# Shaping a minibinder against a DNA mismatch endonuclease

The target is DNA mismatch endonuclease (patch repair protein) from Hyphomicrobiales.

Target sequence: MADILSQQERSALMARIKGKDTKPEMLVRRGLFRKGYRFRLHRQVGLSRPDIVLGPRKVAIFIHGCFWHQHDRCRHYRLPKSNIEFWRGKLSKNSLRDRQNVEALHRAGWRVALIWECGARDPDLIEELSGWIDRTQSFFVASEAGGLRSVELIDNLELPPTEK

Starting minibinder: DDDDDEEDREFIEFLIKKFGDDPEVGPIFKRLKRLAEEEGPRAAIEILEEVALDAYFEMRDEFEEWRRNR

Structure prediction before any mutation:
């Protein structure tokens, strides 16, 4: 199947299906792809649907918006003062699900990376993330304030506390 | 594996539904569908990844949104 697409056809695809401003998840996808990783996007794994799934390696990567996932102690997370009960209820469902999903993946032998959007533009992210993918630590976390870290405990992922 | 192939076939059908009648790019996706039928869906996906990676990622996001809403 040589010459499946001409140069003109390649240009037409890129022009017709053009993205807008680069989203955090696009930075991670491009970086990993250029490093030679291949992966699935939005693949269901158990109860969760990670943004990036490296199936053969049992690696799941989540890119979390700091507001929607209540990034703990993050200067980019601010609960709106108006309609606070509504927002608290809506966001609490996300954070409970996030923790449950990470716990279930971990019990199933998956390694989990959690990239907070505030850490997604760190120029060292792809190098540090790829290094973690190729090693054995259970978790990786990236954030503006916390930096880029391999960690062993779910409590180190900067998810909101589970106060009851 | 079989789940990967099924997802990729569904993705290719989504592209045909969305773009198949487009006079400029529709013929491209129809050729990719024929390639997927002859050599497996992964072969067609690898062409898109190699040639138009950002466009491929955008189409995958649209596909996921479509799947969630059907």
């Amino acid at each position: 199947m040589a010459d499946i697409l001409s140069q003109q056809e390649r240009s037409a695809l890129m022009a017709r299906i053009k993205g807008k401003d680069t989203k955090p998840e696009m930075l991670v996808r491009r970086g990993l792809f250029r490093k030679g990783y291949r992966f699935r996007l939005h693949r269901q794994v158990g109860l969760s649907r990670p943004d990036i799934v490296l199936g053969p390696r049992k690696v799941a990567i989540f890119i979390h918006g700091c507001f929607w996932h209540q990034h703990d102690r993050c200067r980019h997370y601010r609960l709106p003062k108006s309609n606070i009960e509504f927002w608290r209820g809506k966001l609490s469902k996300n954070s409970l699900r996030d923790r449950q999903n990470v716990e279930a993946l971990h019990r199933a032998g998956w390694r989990v990376a959690l990239i907070w959007e505030c850490g997604a533009r760190d120029p060292d992210l792809i190098e540090e993330l790829s290094g973690w993918i190729d090693r054995t630590q259970s978790f990786f976390v990236a954030s503006e304030a916390g930096g880029l870290r391999s960690v062993e405990l779910i409590d180190n992922l900067e998810l909101p506390p589970t106060e009851k | 594996d079989d789940d990967d192939d099924e997802e990729d076939r569904e993705f290719i059908e989504f592209l045909i539904k969305k773009f198949g009648d487009d006079p400029e790019v529709g013929p491209i996706f129809k050729r990719l569908k024929r390639l997927a039928e002859e050599e497996g869906p992964r072969a067609a996906i690898e062409i898109l990844e190699e040639v138009a990676l950002d466009a491929y990622f955008e189409m995958r996001d649209e596909f996921e949104e479509w799947r969630r809403n059907r």

Every structure and outcome here reflects a computer prediction, with nothing measured in the lab.

## Round 1

Phe29Leu/Glu38Lys/Asp54Lys/Asp61Asn makes the binder's predicted binding far worse, with no reliable pose. In the starting design, our first incumbent, Phe29 rests on target Leu13 and Ile17, Asp54 pairs with target Arg30, and Asp61 with target Lys23 and Arg29. Removing acids that face basic residues is plausibly costly, but no replacement can be blamed individually.

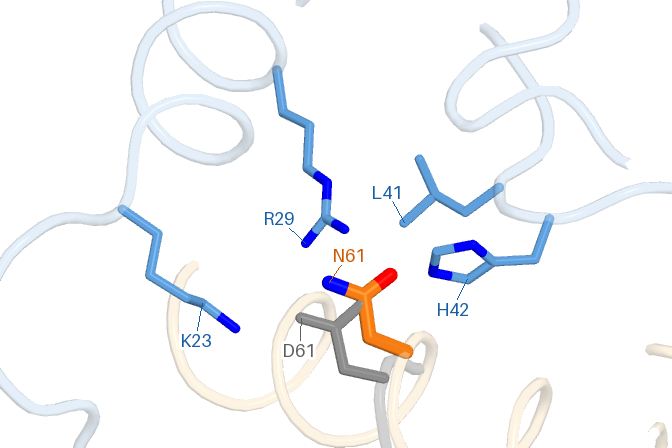
Asp61Asn, laid onto the earlier pose near target Lys23, Arg29 and His42, with the old side chain gray, the new orange and target residues blue. Throughout, dashed lines are the polar contacts of just the one model drawn; the description keeps to bonds found in a majority of the models.

## Round 2

For Asp4Phe/Phe29Trp/Ile47Phe/Glu64Asp, the predicted effect on binding is unfavorable. Phenylalanine cannot keep Asp4's salt bridges to target Arg40 and Arg43, and aspartate shortens Glu64's reach toward target Arg49. The larger rings at 29 and 47 might crowd existing packing, though the pose is too uncertain to tell.

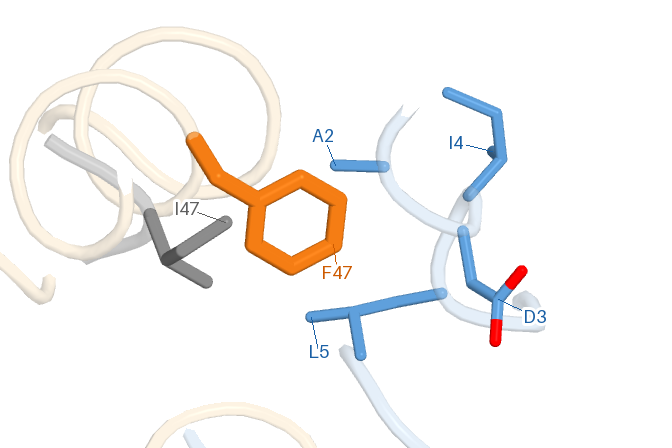
Ile47Phe beside target Asp3, Ile4 and Leu5.

## Round 3

Ile28Ser/Arg31Asn/Arg42Tyr/Glu58Arg seems to diminish predicted affinity, and yields no dependable pose. The incumbent's Ile28 packs against target Leu5, Glu9 and Leu13, while Arg31 pairs with target Glu9. Small polar residues probably replace neither role, which may outweigh any benefit from removing Arg42's charge near target Arg40.

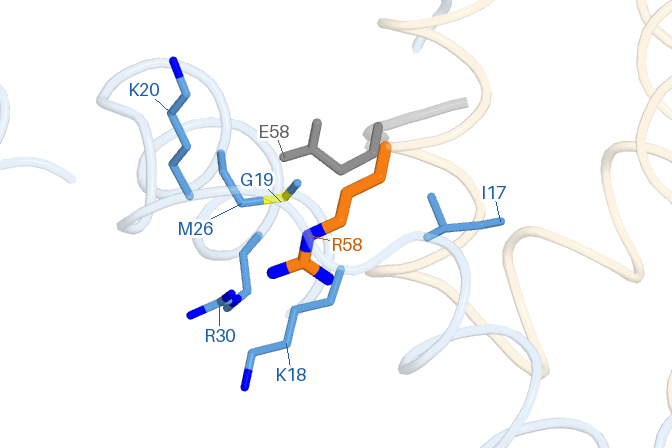
Glu58Arg near target Ile17, Gly19, Met26 and Arg30.

## Round 4

For the Val51Gly variant, computed affinity improves, and it becomes the incumbent. Valine in the binder's third helix lies against target Leu5 and Arg10, which glycine only grazes. Other contacts shift: binder Ala55 gains target Leu13 and Ile47 gains target Asp3, while Glu24 and Ile28 lose some packing. Removing a side chain may let the neighboring helices settle more favorably.

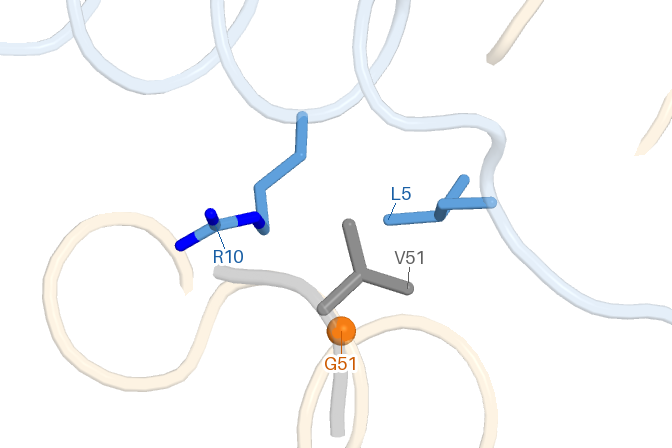
Val51Gly beside target Leu5 and Arg10.

## Round 5

The Asp8Ser variant is predicted to bind less avidly than the incumbent. Asp8, in the binder's first helix, forms a salt bridge with target Arg40, whereas serine makes no lasting contact. Binder Glu7 also loses its bridge to that arginine and Asp4 its packing, suggesting that these acids work as a group.

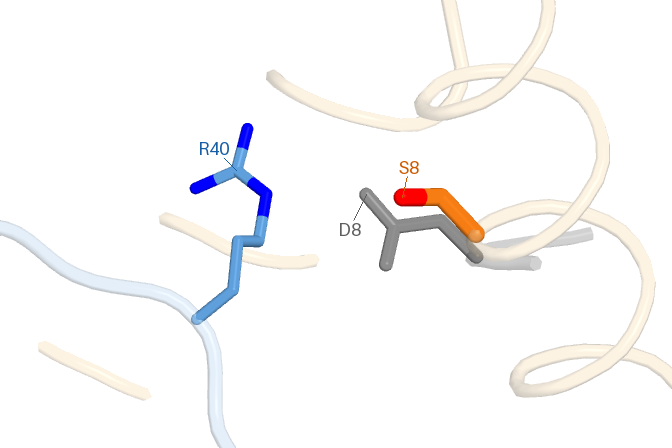
Asp8Ser near target Arg40.

## Round 6

Glu24Ser/Arg31Gln/Glu50Val/Asp61His makes the binder a far worse partner in the prediction, which finds no trustworthy pose. Arg31 had paired with target Asp3 and Glu9, Glu50 with target Arg38, and Asp61 with target Lys23 and Arg29. Giving up these complementary charges together is a likely cause.

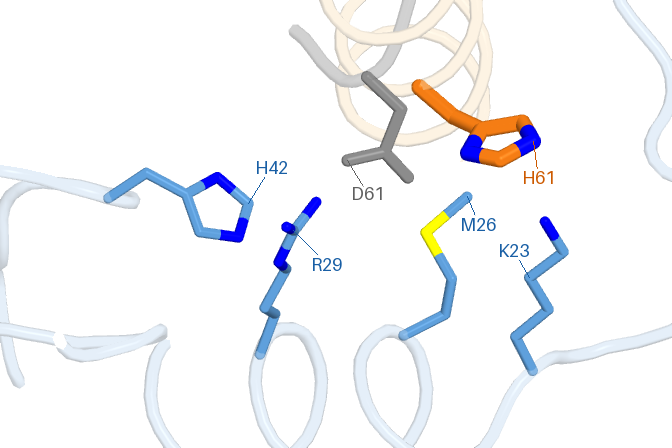
Asp61His among target Lys23, Met26, Arg29 and His42.

## Round 7

For Phe57Gln, the modelled effect is strongly unfavorable. From the binder's fourth helix, Phe57 packs among target Met26, Arg29, Arg30, Phe39 and Leu41. Arginine stems offer nonpolar surface too, so this site suits a broad hydrophobic ring. With polar glutamine alone substituted, no convincing pose remains, which points to Phe57 as an anchor.

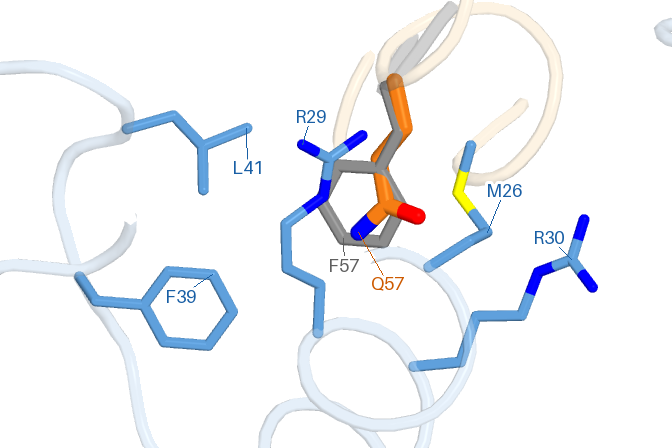
Phe57Gln among target Met26, Arg29, Arg30, Phe39 and Leu41.

## Round 8

Glu50Lys seems to weaken predicted affinity. Glu50, in the binder's third helix, forms a salt bridge with target Arg38; lysine finds no stable partner. The simplest reading is that reversing the charge forfeits an attraction to this basic surface.

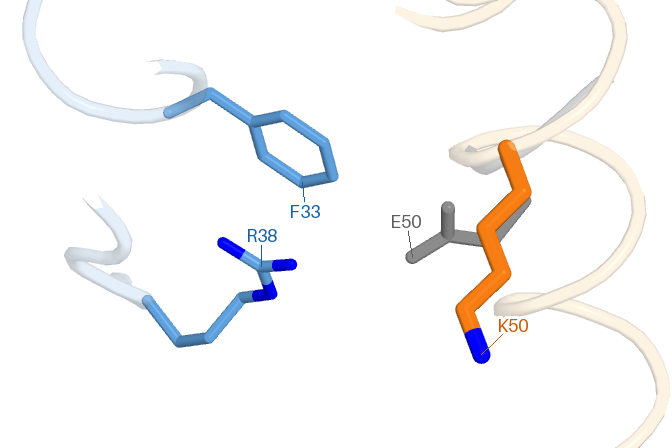
Glu50Lys near target Phe33 and Arg38.

## Round 9

For the Glu49Tyr variant, computed affinity declines sharply, and the pose becomes unreliable. Binder Glu49 rests on target Phe33, so an aromatic replacement looks reasonable. The ring may be too bulky, or the negative charge may matter, but the contacts do not decide it.

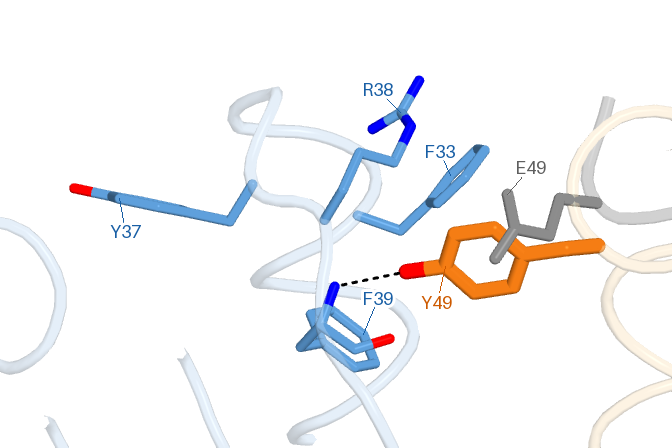
Glu49Tyr near target Phe33, Tyr37, Arg38 and Phe39.

## Round 10

The Glu58Phe variant is expected to bind more avidly than the incumbent, and replaces it. Glutamate in the binder's fourth helix touches target Gly19 and Met26 and pairs with Lys23. Phenylalanine instead lies against target Ile17 and Lys18, while binder Asp54 gains packing on target Met14 and Met26. Covering nonpolar surface apparently outweighs losing the bridges from binder residues 58 and 61 to target Lys23.

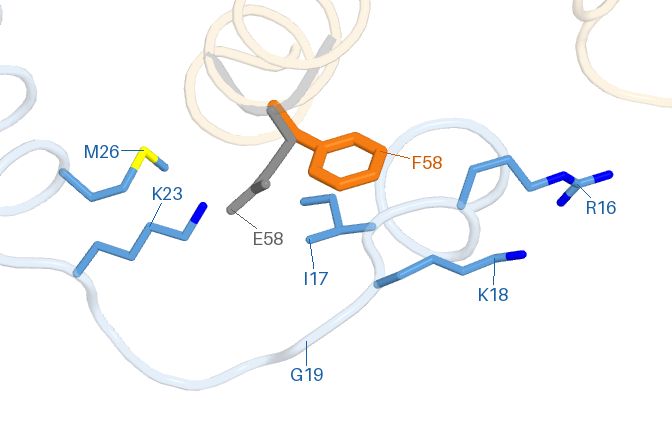
Glu58Phe near target Ile17, Lys18, Gly19, Lys23 and Met26.

## Round 11

Asp8Gly/Ile47Met/Glu49Ile/Phe58Leu makes predicted binding far worse, leaving no credible pose. Glycine removes the acid facing target Arg40, already missed in round 5, and leucine removes the ring beside target Ile17. Packing on target Leu5 and Phe33 may suffer too, but the effects cannot be separated.

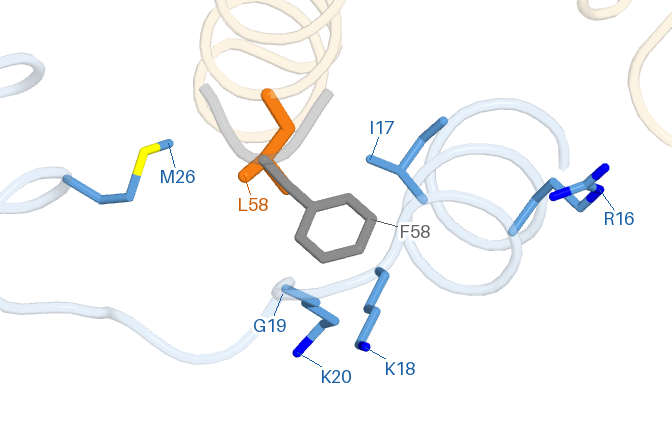
Phe58Leu near target Ile17, Lys18 and Met26.

## Round 12

For Glu49Gln, the computed effect on binding is unfavorable. Glutamine still rests on target Phe33, but binder Arg31 loses its hydrogen bond to target Ile4's backbone, and Asp54 leaves target Met26. Both this similarly sized residue and tyrosine do worse than glutamate, so charge probably matters, even without a direct salt bridge.

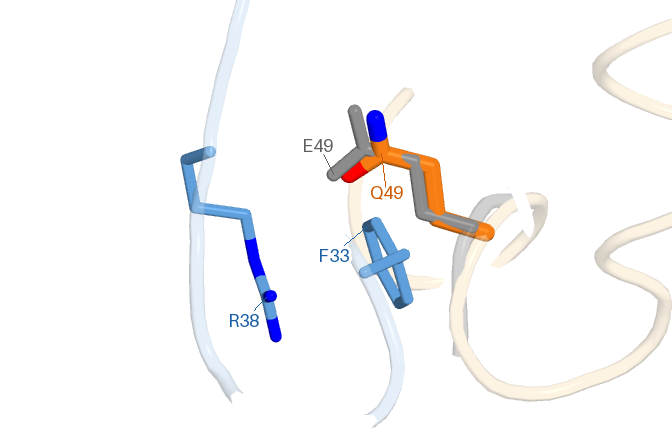
Glu49Gln beside target Phe33 and Arg38.

## Round 13

Arg31Gln seems to cut predicted affinity greatly. Arg31, in the binder's second helix, pairs with target Glu9 and hydrogen-bonds to target Ile4's backbone. Shorter, neutral glutamine merely brushes Glu9. This patch appears to need reach and positive charge, and the replacement could account for much of round 6's decline.

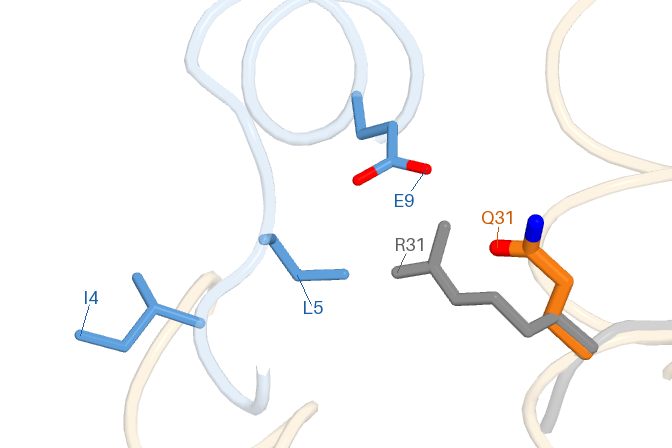
Arg31Gln near target Ile4, Leu5 and Glu9.

## Round 14

For the Met59Phe variant, modelled affinity improves, giving a new incumbent. Methionine in the binder's fourth helix hardly reaches target Leu13, whereas phenylalanine packs against Leu13, Arg16 and Ile17. The rigid ring probably covers this helix face better, enough to offset packing lost by binder Asp54 and Phe58.

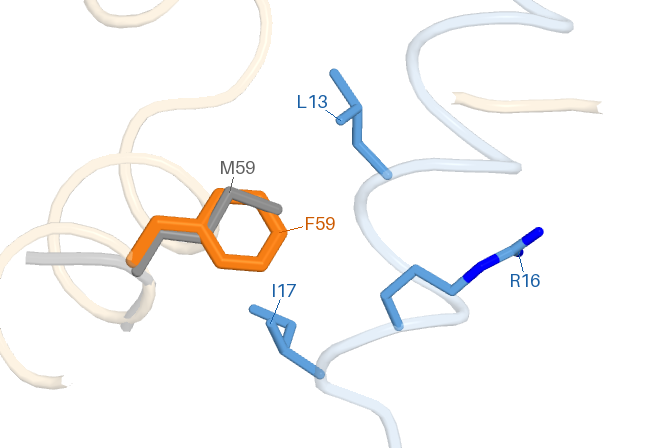
Met59Phe beside target Leu13, Arg16 and Ile17.

## Round 15

The Ile47Val variant is predicted to bind about as well as the incumbent, which stays. Valine, in the binder's third helix, keeps contact with target Ile4 and Leu5 but loses Asp3. Isoleucine's extra carbon seems dispensable.

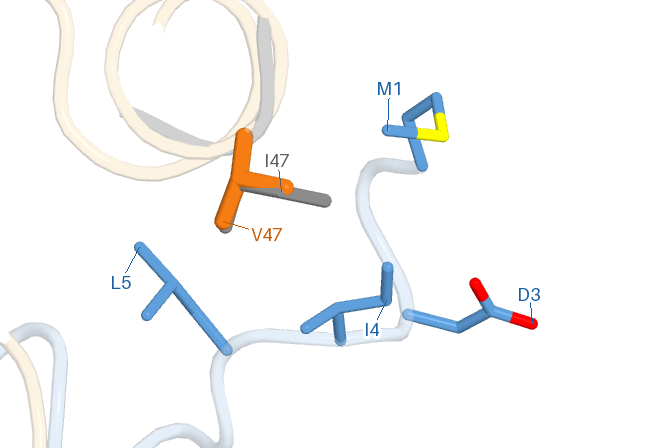
Ile47Val near target Asp3, Ile4 and Leu5.

## Round 16

Phe19Tyr/Val25Ile/Ile47Val/Glu64Met makes the binder's predicted binding better, and all four replacements are carried forward. Ile25 meets the same target residues as valine: Ala12, Leu13 and Arg16. Met64 keeps packing on target His42 but gives up the bridge to Arg49, and Tyr19 has no persistent contact. Ile47Val was neutral alone, and this round cannot apportion credit among the others.

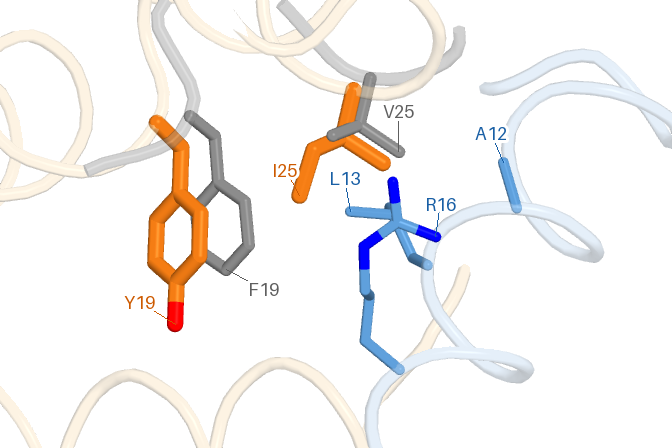
Val25Ile and Phe19Tyr near target Ala12, Leu13 and Arg16.

## Round 17

For Ile25Val, the predicted effect is unfavorable. This reversal isolates one part of round 16 and supports isoleucine in the binder's second helix. Both residues touch target Ala12, Leu13 and Arg16, so the contacts do not explain the difference; isoleucine may simply fit more snugly.

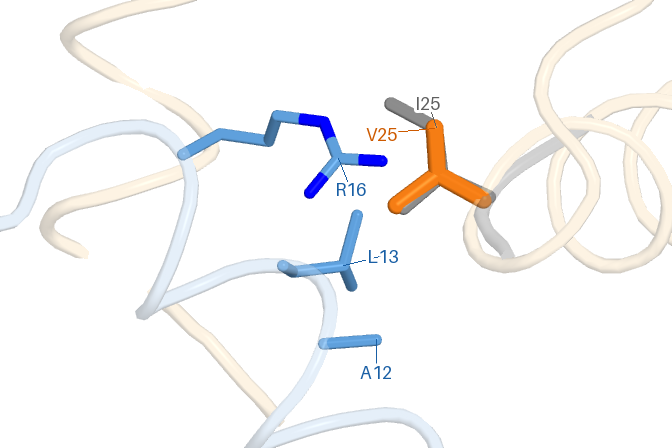
Ile25Val against target Ala12, Leu13 and Arg16.

## Round 18

Ile25Arg/Arg42His/Leu48Thr/Phe57Leu seems to reduce computed affinity severely, and no pose is well defined. Arginine brings positive charge to a packing site beside target Arg16, while leucine shrinks the anchor against target Met26, Arg29 and Phe39. Either could hurt, but neither is tested alone.

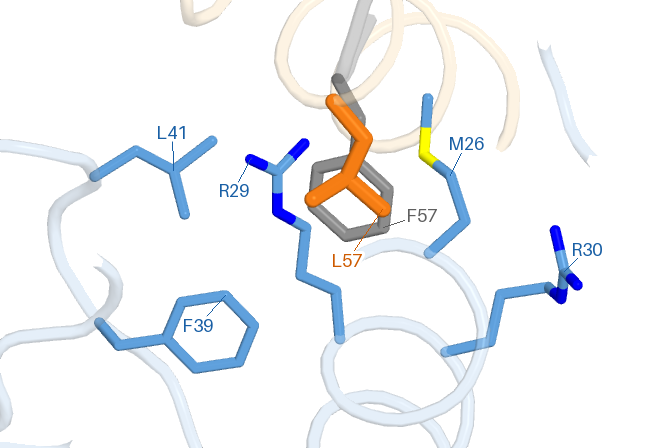
Phe57Leu, laid onto the earlier pose among target Met26, Arg29 and Phe39.

## Round 19

For the Asp22Trp/Arg31Asn/Leu53Trp/Phe57Glu variant, predicted affinity falls steeply, without a reliable pose. Asp22 had paired with target Arg16, and Leu53 had packed on target Phe33. Arg31 and Phe57 each proved sensitive alone, so losing both is a plausible explanation, whatever the tryptophans do.

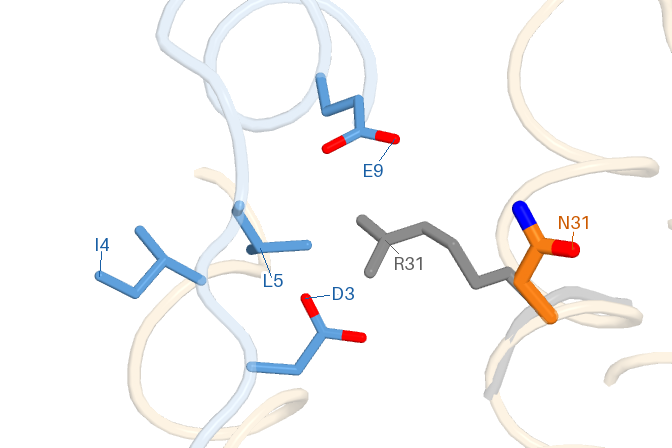
Arg31Asn, laid onto the earlier pose near target Asp3, Ile4 and Glu9.

## The resulting design

The best design comes from round 16 and carries Phe19Tyr/Val25Ile/Ile47Val/Val51Gly/Glu58Phe/Met59Phe/Glu64Met. It is predicted to bind far better than the start, with a confidently modelled interface.

Final minibinder: DDDDDEEDREFIEFLIKKYGDDPEIGPIFKRLKRLAEEEGPRAAIEVLEEGALDAYFFFRDEFMEWRRNR

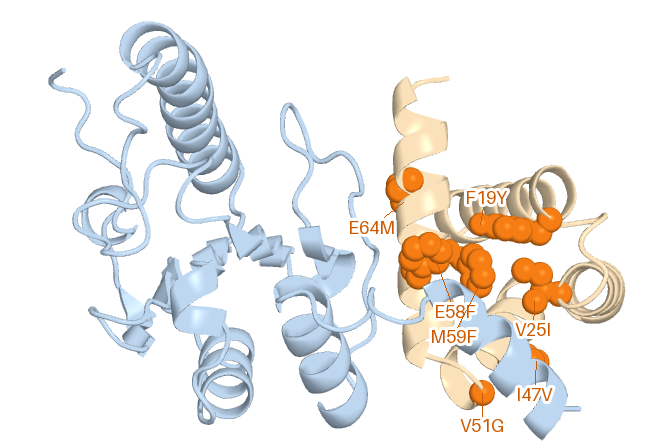
The final complex, with the target pale blue, the binder pale orange and side chains differing from the start as orange spheres.

## What this target wants

The predictions favor hydrophobic packing at two sites. Binder Phe57 sits against target Met26, Arg29 and Phe39, while Ile25, Phe58 and Phe59 cover the helix bearing target Leu13, Arg16 and Ile17. Glycine is preferred to valine at binder position 51, where the final backbone hydrogen-bonds to target Arg10. Position 47 accepts isoleucine or valine.

Around that packing, they favor matched charges: binder Asp8 facing target Arg40, Glu50 toward target Arg38, and Arg31 reaching target Asp3 and Glu9. Glutamate is also preferred at 49, beside target Phe33. Binder Asp4, Glu7, Asp22, Asp54 and Asp61 pair with target arginines too, though none is tested alone.

The predictions discourage a polar residue at 57, neutralizing Arg31, and removing the acids at 8, 49 or 50. Yet a salt bridge is not always worth keeping: at 58, they prefer a ring that packs against the target.